Q: The target is ribonuclease VapC, a bacterial protein: MRVFLLDVNVLIALIDPAHVQHDAAHDWFAAHGKQAWATCPLTENGVLRIVGHPRYPNSPGTPAEVAQLMKGLRILPGYVFWPDNISLLDIEMMDTERLLSSGQVTNSYLLALACAHKGQLATFDRRLVTDAVCGGAQGLHLIG

The starting nanobody, numbered sequentially along its chain, is: EVQLVESGGGLVQAGGSLRLSCVASGITFGNFWNAWYRQPPGNERDWVATIFGTYTWYADSVKGRFTVSRDNAKNTLYLQMNSLEPEDTATYYCWDLRYYIWGQGTLVTVSS

Here is the predicted structure of the unmutated complex.
């Protein structure tokens, strides 16, 4: 069974009903994602930091309040937690010579983690560069 | 069988109030996400309000006039609509995240 690691942008879209991709995220999750899906500390922390920021539109408040939303989401079936247990410096998974910009770093990590679990990174980000991850193109699932 | 049934719609004059109900059967609402959407005649379905536990969210067009609530003892979701405007005319739908199901809808018509 292929597991989808949900990128931060997908998680935010699922929990924020005013998000422009809210309906698309839920349609995709109902059809594909809910059978087997994952979070990792990096994606969970990202949601808490972004949505829990005072300037986030319609924020429920602090990161503590966002944590309650995330706990609620994790009750849905098919959930698994993935620890952050890989390194972008391991040459078996990474072609570090292709990490050419700081903007690639987090996305390359998430993609590599998904590949290590033989799953896919599910994301709305059409600009995600897969080149630094061995087998990265096969590990990417674009929503929409 | 899991089913959501909306009621409480009808004809009301502008400035009036109406309370919609959505009764669930086959499930308990509990603390999960539930929402109200509406579909104006000839238009797409628009988000109105969402409740999760004690947290509530509202579309800008209804903020301050509409209140979503839930009575777990009656397994019922409510939408209290005050200061109604003709633009609020629509079929109103109840939605449940856990089962990804919609109710059948209840029509609200606001006359000027």

A: All structures and binding effects here are computed judgments of a modelled interface, and none is a measurement.

Q: What does Phe52→Asp + Tyr55→Phe + Tyr100→Ile do to the nanobody?

A: Predicted affinity falls, so the starting design remains the parent. In it, Phe52 rests against target Leu69 and Gly72, Tyr55 against Glu65, and Tyr100 hydrogen-bonds to His26 while covering Phe29 and Ala30. The variant cannot be placed reliably, but putting a charge beside a leucine and removing a hydrogen-bonding group are plausible costs.

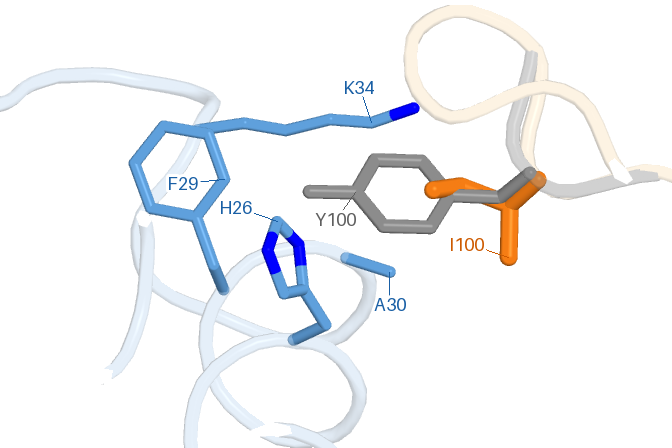
Tyr100→Ile overlaid on the parent's pose near target His26, Phe29 and Ala30, with the old side chain gray, the new one orange and target residues blue. These views use one predicted model apiece and draw its polar contacts as dashes; only those that persist from model to model count as bonds in the text.

Q: And Phe32→Arg + Tyr55→Asn + Tyr100→Leu?

A: This is predicted to impair binding. The parent's Phe32, in CDR1, lies against target Ile75, a greasy partner for a charged arginine. The other swaps also remove aromatic rings. With the variant's position uncertain, none can be singled out.

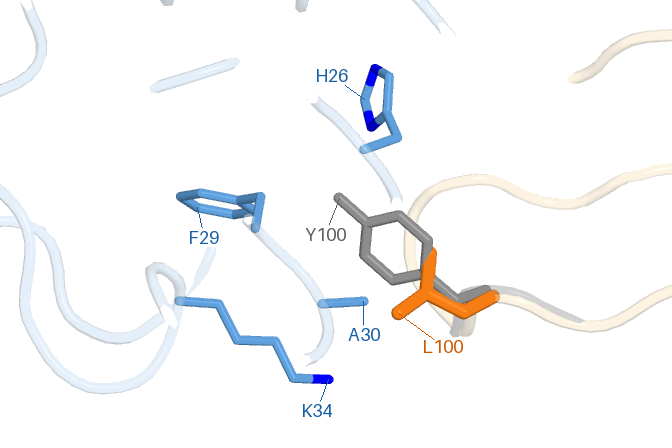
Tyr100→Leu overlaid on the parent's pose beside target His26, Phe29 and Ala30.

Q: What about Leu97→Ile + Arg98→Lys + Tyr100→His, all in CDR3?

A: They are expected to hurt. In the parent, Leu97 meets target His26 and Arg98 only grazes Leu76. The swaps are chemically mild, yet no dependable pose emerges. Branching near the backbone at 97 or a shorter ring at 100 might disturb the fit.

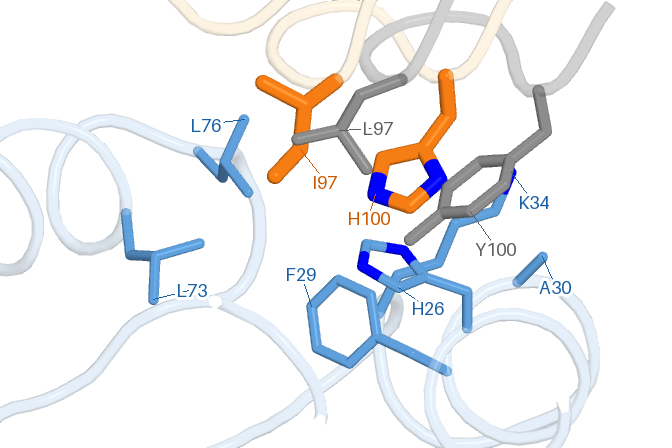
Tyr100→His and Leu97→Ile with target His26, Phe29, Ala30 and Leu76.

Q: How does Phe32→Leu + Phe52→Arg + Tyr55→Trp fare?

A: Predicted affinity is lower. The new contacts are unknown, but arginine brings charge to the CDR2 position facing target Leu69 and Gly72. A helical glycine leaves a shallow surface that probably suits a flat ring better.

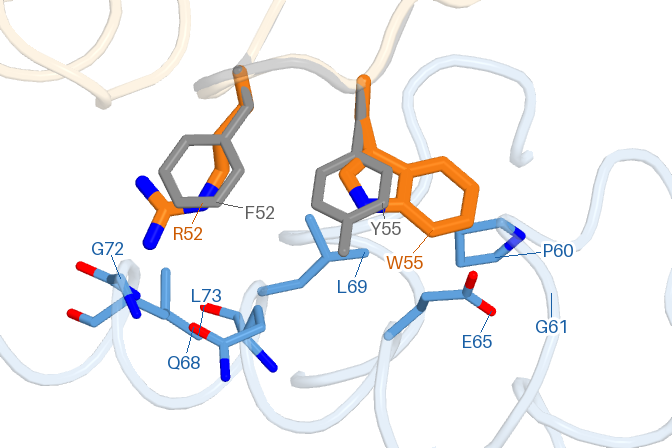
Phe52→Arg and Tyr55→Trp overlaid on the parent's pose near target Glu65, Leu69 and Gly72.

Q: What happens with Tyr55→Phe + Leu97→Met?

A: The pair is predicted to destabilize the complex. One swap removes a hydroxyl from the ring by target Glu65, and the other puts a more flexible chain by His26. The binding geometry becomes uncertain, and the old contacts do not explain why.

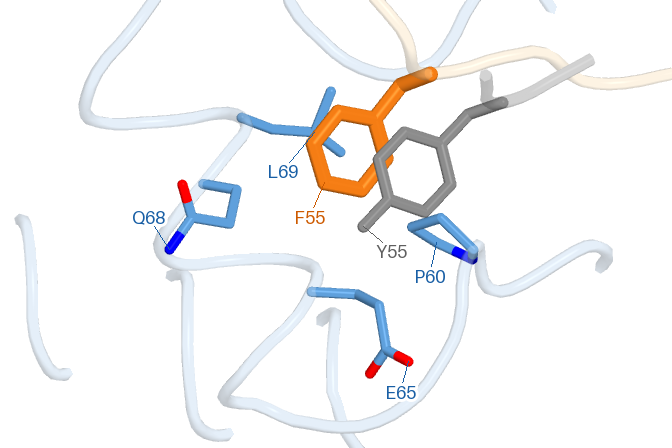
Tyr55→Phe with target Pro60, Glu65, Gln68 and Leu69.

Q: Next is Thr50→Ile + Tyr55→Arg + Trp95→Tyr.

A: Predicted affinity drops. The parent's Thr50 sits against Pro17 in a target loop, and its Trp95 just brushes His26. Arg55 could in principle pair with target Glu65, but there is no trustworthy pose to show that it does.

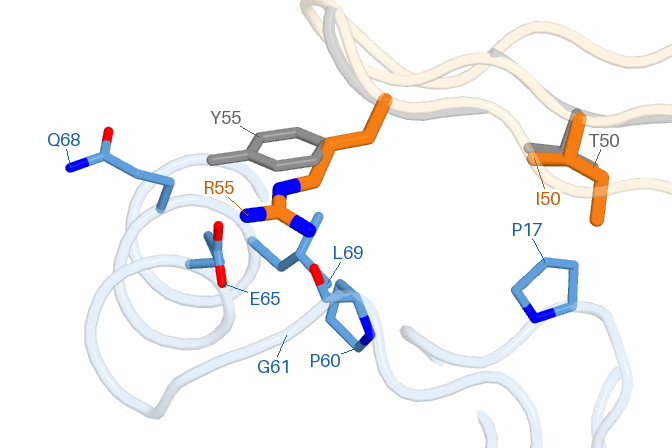
Tyr55→Arg and Thr50→Ile overlaid on the parent's pose near target Pro17, Glu65 and Leu69.

Q: And Phe52→Leu + Leu97→Met + Tyr100→Met?

A: These are expected to hurt. All are hydrophobic, but the rings over target Gly72 and His26 are gone, along with the hydroxyl at 100. The variant finds no clear placement, suggesting that greasiness alone is not enough.

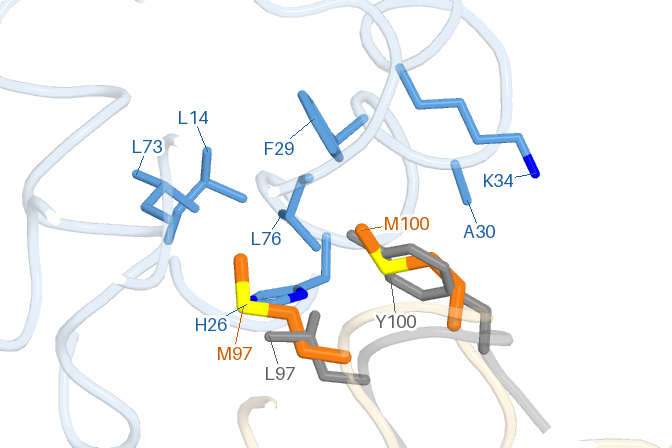
Tyr100→Met and Leu97→Met with target His26, Phe29, Ala30 and Leu76.

Q: What comes of Thr50→Arg + Tyr55→Arg + Tyr100→Gln?

A: Binding is predicted to be impaired. Arginine may crowd target Pro17 where threonine fits, and glutamine can hydrogen-bond but offers less surface to His26 and Phe29 than tyrosine. Both ideas are inferences, since the pose is unresolved.

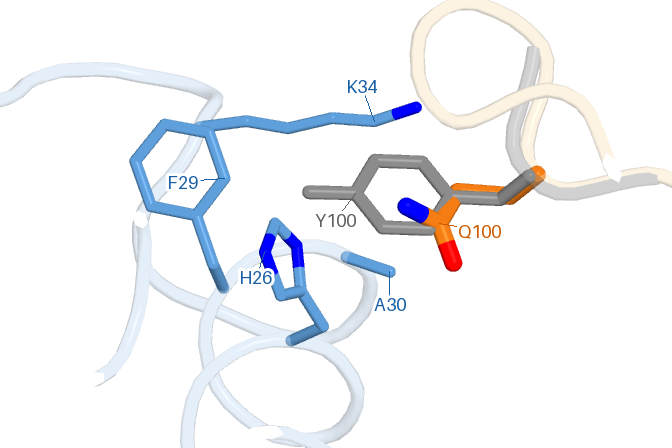
Tyr100→Gln overlaid on the parent's pose beside target His26, Phe29 and Ala30.

Q: How about Phe52→Leu + Leu97→Tyr + Tyr100→Met?

A: Predicted affinity is lower, with no reliable geometry. Tyrosine rather than methionine at 97, next to target His26, does not rescue the Leu52 and Met100 combination seen earlier.

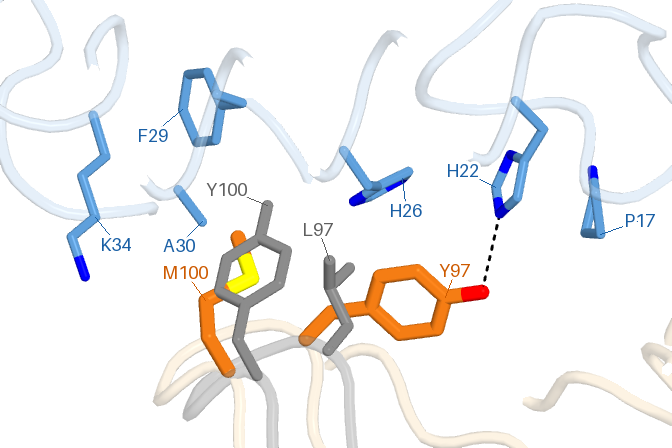
Tyr100→Met and Leu97→Tyr with target His22, His26, Phe29 and Ala30.

Q: What does Phe32→Leu + Tyr100→Asp give?

A: It is predicted to destabilize the complex, leaving the starting design as parent. Leucine offers target Ile75 less surface, and aspartate puts a short, negative side chain against a helix that already carries Asp23 and Asp27. Repulsion is plausible, though the pose is too uncertain to tell.

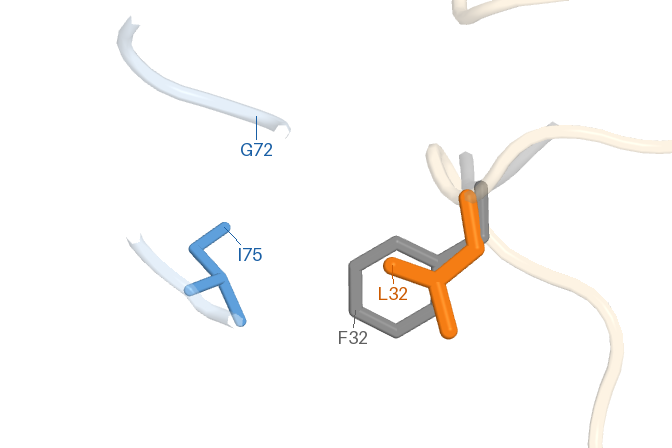
Phe32→Leu overlaid on the parent's pose near target Gly72 and Ile75.

Q: And Phe32→Leu + Gly53→Glu + Tyr55→Phe?

A: Predicted affinity rises sharply, and all three swaps pass into the new parent. Where Tyr55 met only target Glu65, Phe55 nestles among Pro60, Glu65, Gln68 and Leu69. The binder's Tyr37 gains a hydrogen bond to target His22, and its Trp57 gains one to the backbone of Asn58. Its Phe52 trades target Leu69 for Lys71.

Neither Leu32 nor Glu53 keeps a steady hold on the target. Leu32 and Phe55 have both appeared in losing variants, so the new ingredient, Glu53, may matter, perhaps by restricting a loop that glycine leaves flexible. This step does not isolate it.

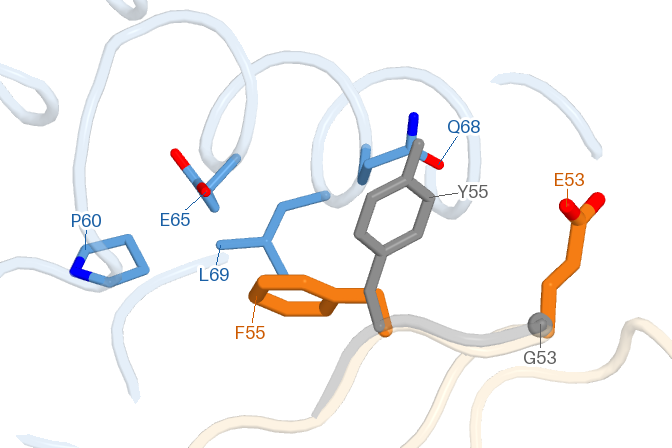
Tyr55→Phe and Gly53→Glu, with the old binder overlaid on the new pose, near target Pro60, Glu65, Gln68 and Leu69.

Q: From that parent, what does Leu32→Phe + Thr54→Ser + Leu97→Met do?

A: Predicted affinity falls steeply, and the pose becomes unreliable. Of the three parent residues, only Leu97 has a steady partner, now target Leu76. That casts suspicion on methionine without proving the case.

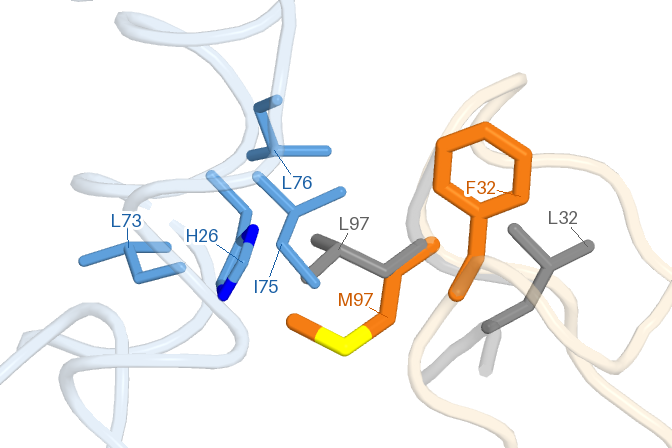
Leu97→Met and Leu32→Phe overlaid on the parent's pose near target His26, Leu73, Ile75 and Leu76.

Q: And just Leu32→Phe + Leu97→Met?

A: This too is predicted to impair binding severely, again with no settled placement. The loss therefore does not need Ser54. Methionine may fit target Leu76 less snugly than leucine does, but Phe32 is not yet cleared.

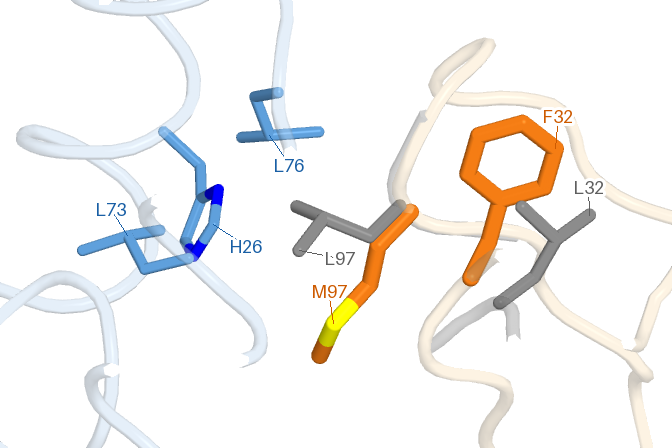
Leu97→Met and Leu32→Phe overlaid on the parent's pose beside target His26, Leu73 and Leu76.

Q: What about Phe55→Ile + Leu97→Glu + Arg98→Glu?

A: They are expected to hurt badly. Isoleucine removes the ring lodged between target Pro60 and Leu69, while both glutamates replace residues that lean on Leu76. No firm pose shows the result, but carboxylates are probably poor partners for that hydrophobic spot.

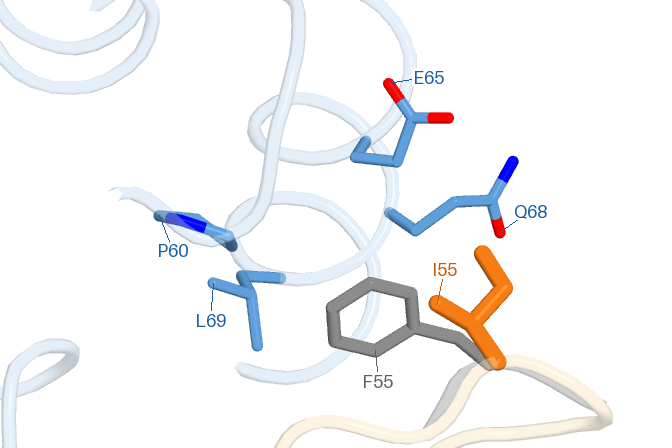
Phe55→Ile overlaid on the parent's pose among target Pro60, Glu65, Gln68 and Leu69.

Q: How does Leu32→Phe + Thr54→Ser + Arg98→Tyr fare?

A: The set is predicted to improve binding and becomes the parent. Phe32 reaches target Leu73, Ile75 and Leu76, where Leu32 had no lasting contact. Tyr98 extends arginine's contact with Leu76 to Ile75 and Pro77, so both rings cover one hydrophobic patch. Ser54 has no steady partner.

Elsewhere, the binder's Tyr37 shifts its hydrogen bond from target His22 to Asp23 and its Trp47 gains Ala18, while Phe52 lets go of Lys71 and Trp57 of Asp16. The same swaps at 32 and 54 lost alongside Met97, which suggests that keeping Leu97, adding Tyr98, or both make the difference.

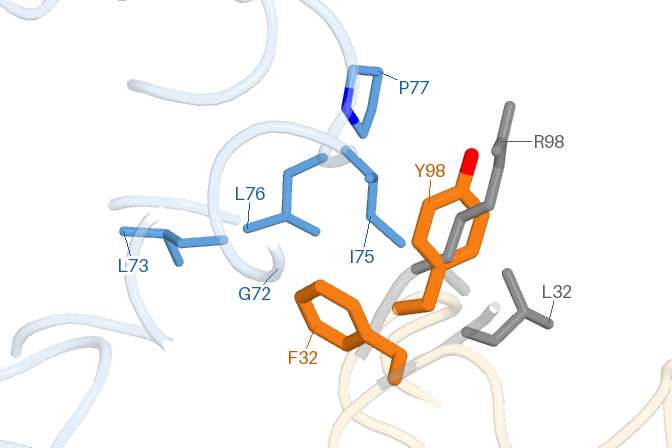
Arg98→Tyr and Leu32→Phe with target Leu73, Ile75, Leu76 and Pro77.

Q: What follows from Tyr98→Leu + Tyr100→Arg?

A: Predicted affinity is higher, and both swaps are carried forward. Leu98 keeps only Ile75 of the target patch that tyrosine covered. Arg100 gives up tyrosine's packing on target His26 and Phe29 but stays against Ala30, hydrogen-bonds to the His26 backbone and forms a salt bridge with Asp27.

None of the earlier replacements at 100 offered this long reach with a positive tip. It is a plausible source of the gain, although the two swaps are not separated.

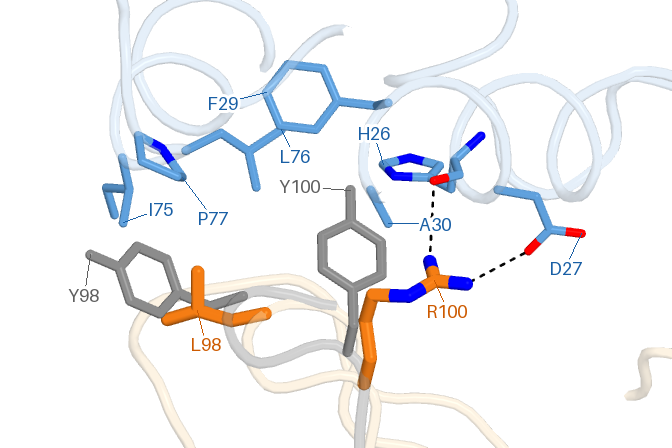
Tyr100→Arg and Tyr98→Leu with target His26, Asp27, Ala30 and Ile75.

Q: And Phe52→Asn + Phe55→Trp + Leu97→Pro?

A: These are predicted to destabilize the complex greatly, and the variant has no credible placement. Asparagine removes the ring over target Leu69 and Gly72, tryptophan may be too large for the niche by Pro60, and proline could bend CDR3 where the parent's Leu97 meets His26.

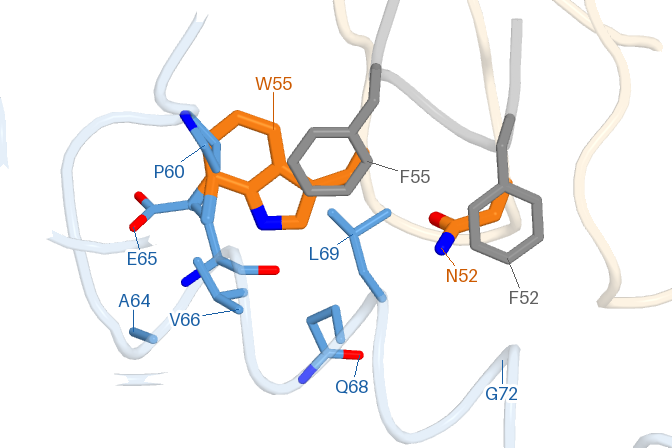
Phe55→Trp and Phe52→Asn with target Pro60, Glu65, Gln68, Leu69 and Gly72.

Q: What does Glu53→Gly + Arg100→Tyr do?

A: Predicted affinity falls a long way, so the parent stands. Tyr100 recovers its contacts with target His26 and Phe29 but loses the Asp27 salt bridge. Glu53 only skims target Gln68, and glycine holds nothing steadily. The binder's Phe32 also loses target Leu73, and its Trp33 loses Pro17 and a hydrogen bond to the Ile15 backbone. New contacts from Tyr37 to target His22, Phe52 to Gln68 and Trp57 to Ile15 do not make up for this.

Earlier parents improved while carrying Tyr100, so the size of the drop hints that Glu53 supports the interface indirectly. The paired swaps leave that unproven.

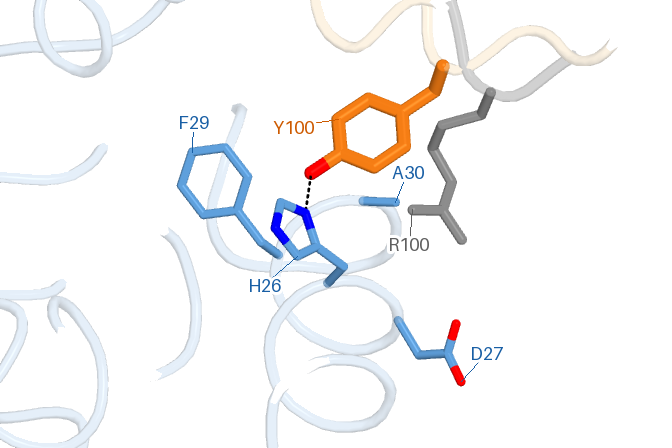
Arg100→Tyr with target His26, Asp27, Phe29 and Ala30.

Q: Which design is best overall?

A: The one carrying Gly53→Glu + Thr54→Ser + Tyr55→Phe + Arg98→Leu + Tyr100→Arg relative to the start. Its predicted affinity is far higher, and its interface is modelled with confidence: EVQLVESGGGLVQAGGSLRLSCVASGITFGNFWNAWYRQPPGNERDWVATIFESFTWYADSVKGRFTVSRDNAKNTLYLQMNSLEPEDTATYYCWDLLYRIWGQGTLVTVSS

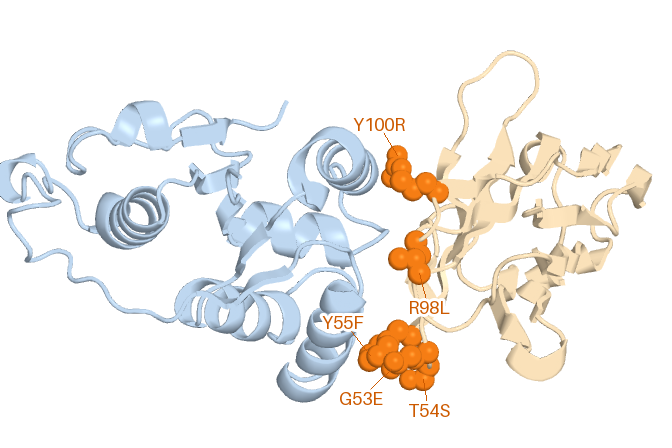
The whole final complex, with the target pale blue, the binder pale orange and side chains that differ from the start as orange spheres.

Q: What does this target want from a binder?

A: The predictions favor hydrophobic cover along the target's helix from Glu65 to Ile75: Phe55 between Pro60 and Leu69, Phe52 over Gly72, and Phe32 with Leu98 around Ile75. The binder's Trp33, Trp47, Thr50 and Trp57 surround target Pro17, with Trp33 also bonding to the Ile15 backbone.

On the polar side, they favor hydrogen-bond donors and positive charge: Arg100 for target Asp27 and the His26 backbone, Tyr37 for Asp23, and Lys63 for Asn58. They also favor keeping Leu97 beside His26, and Glu53 despite its slight contact.

They disfavor replacing Phe52 or Leu97, putting acidic residues in CDR3, and using shorter side chains than tyrosine or arginine at 100. Because every swap comes in company, these preferences are firmer for the combinations than for any single residue.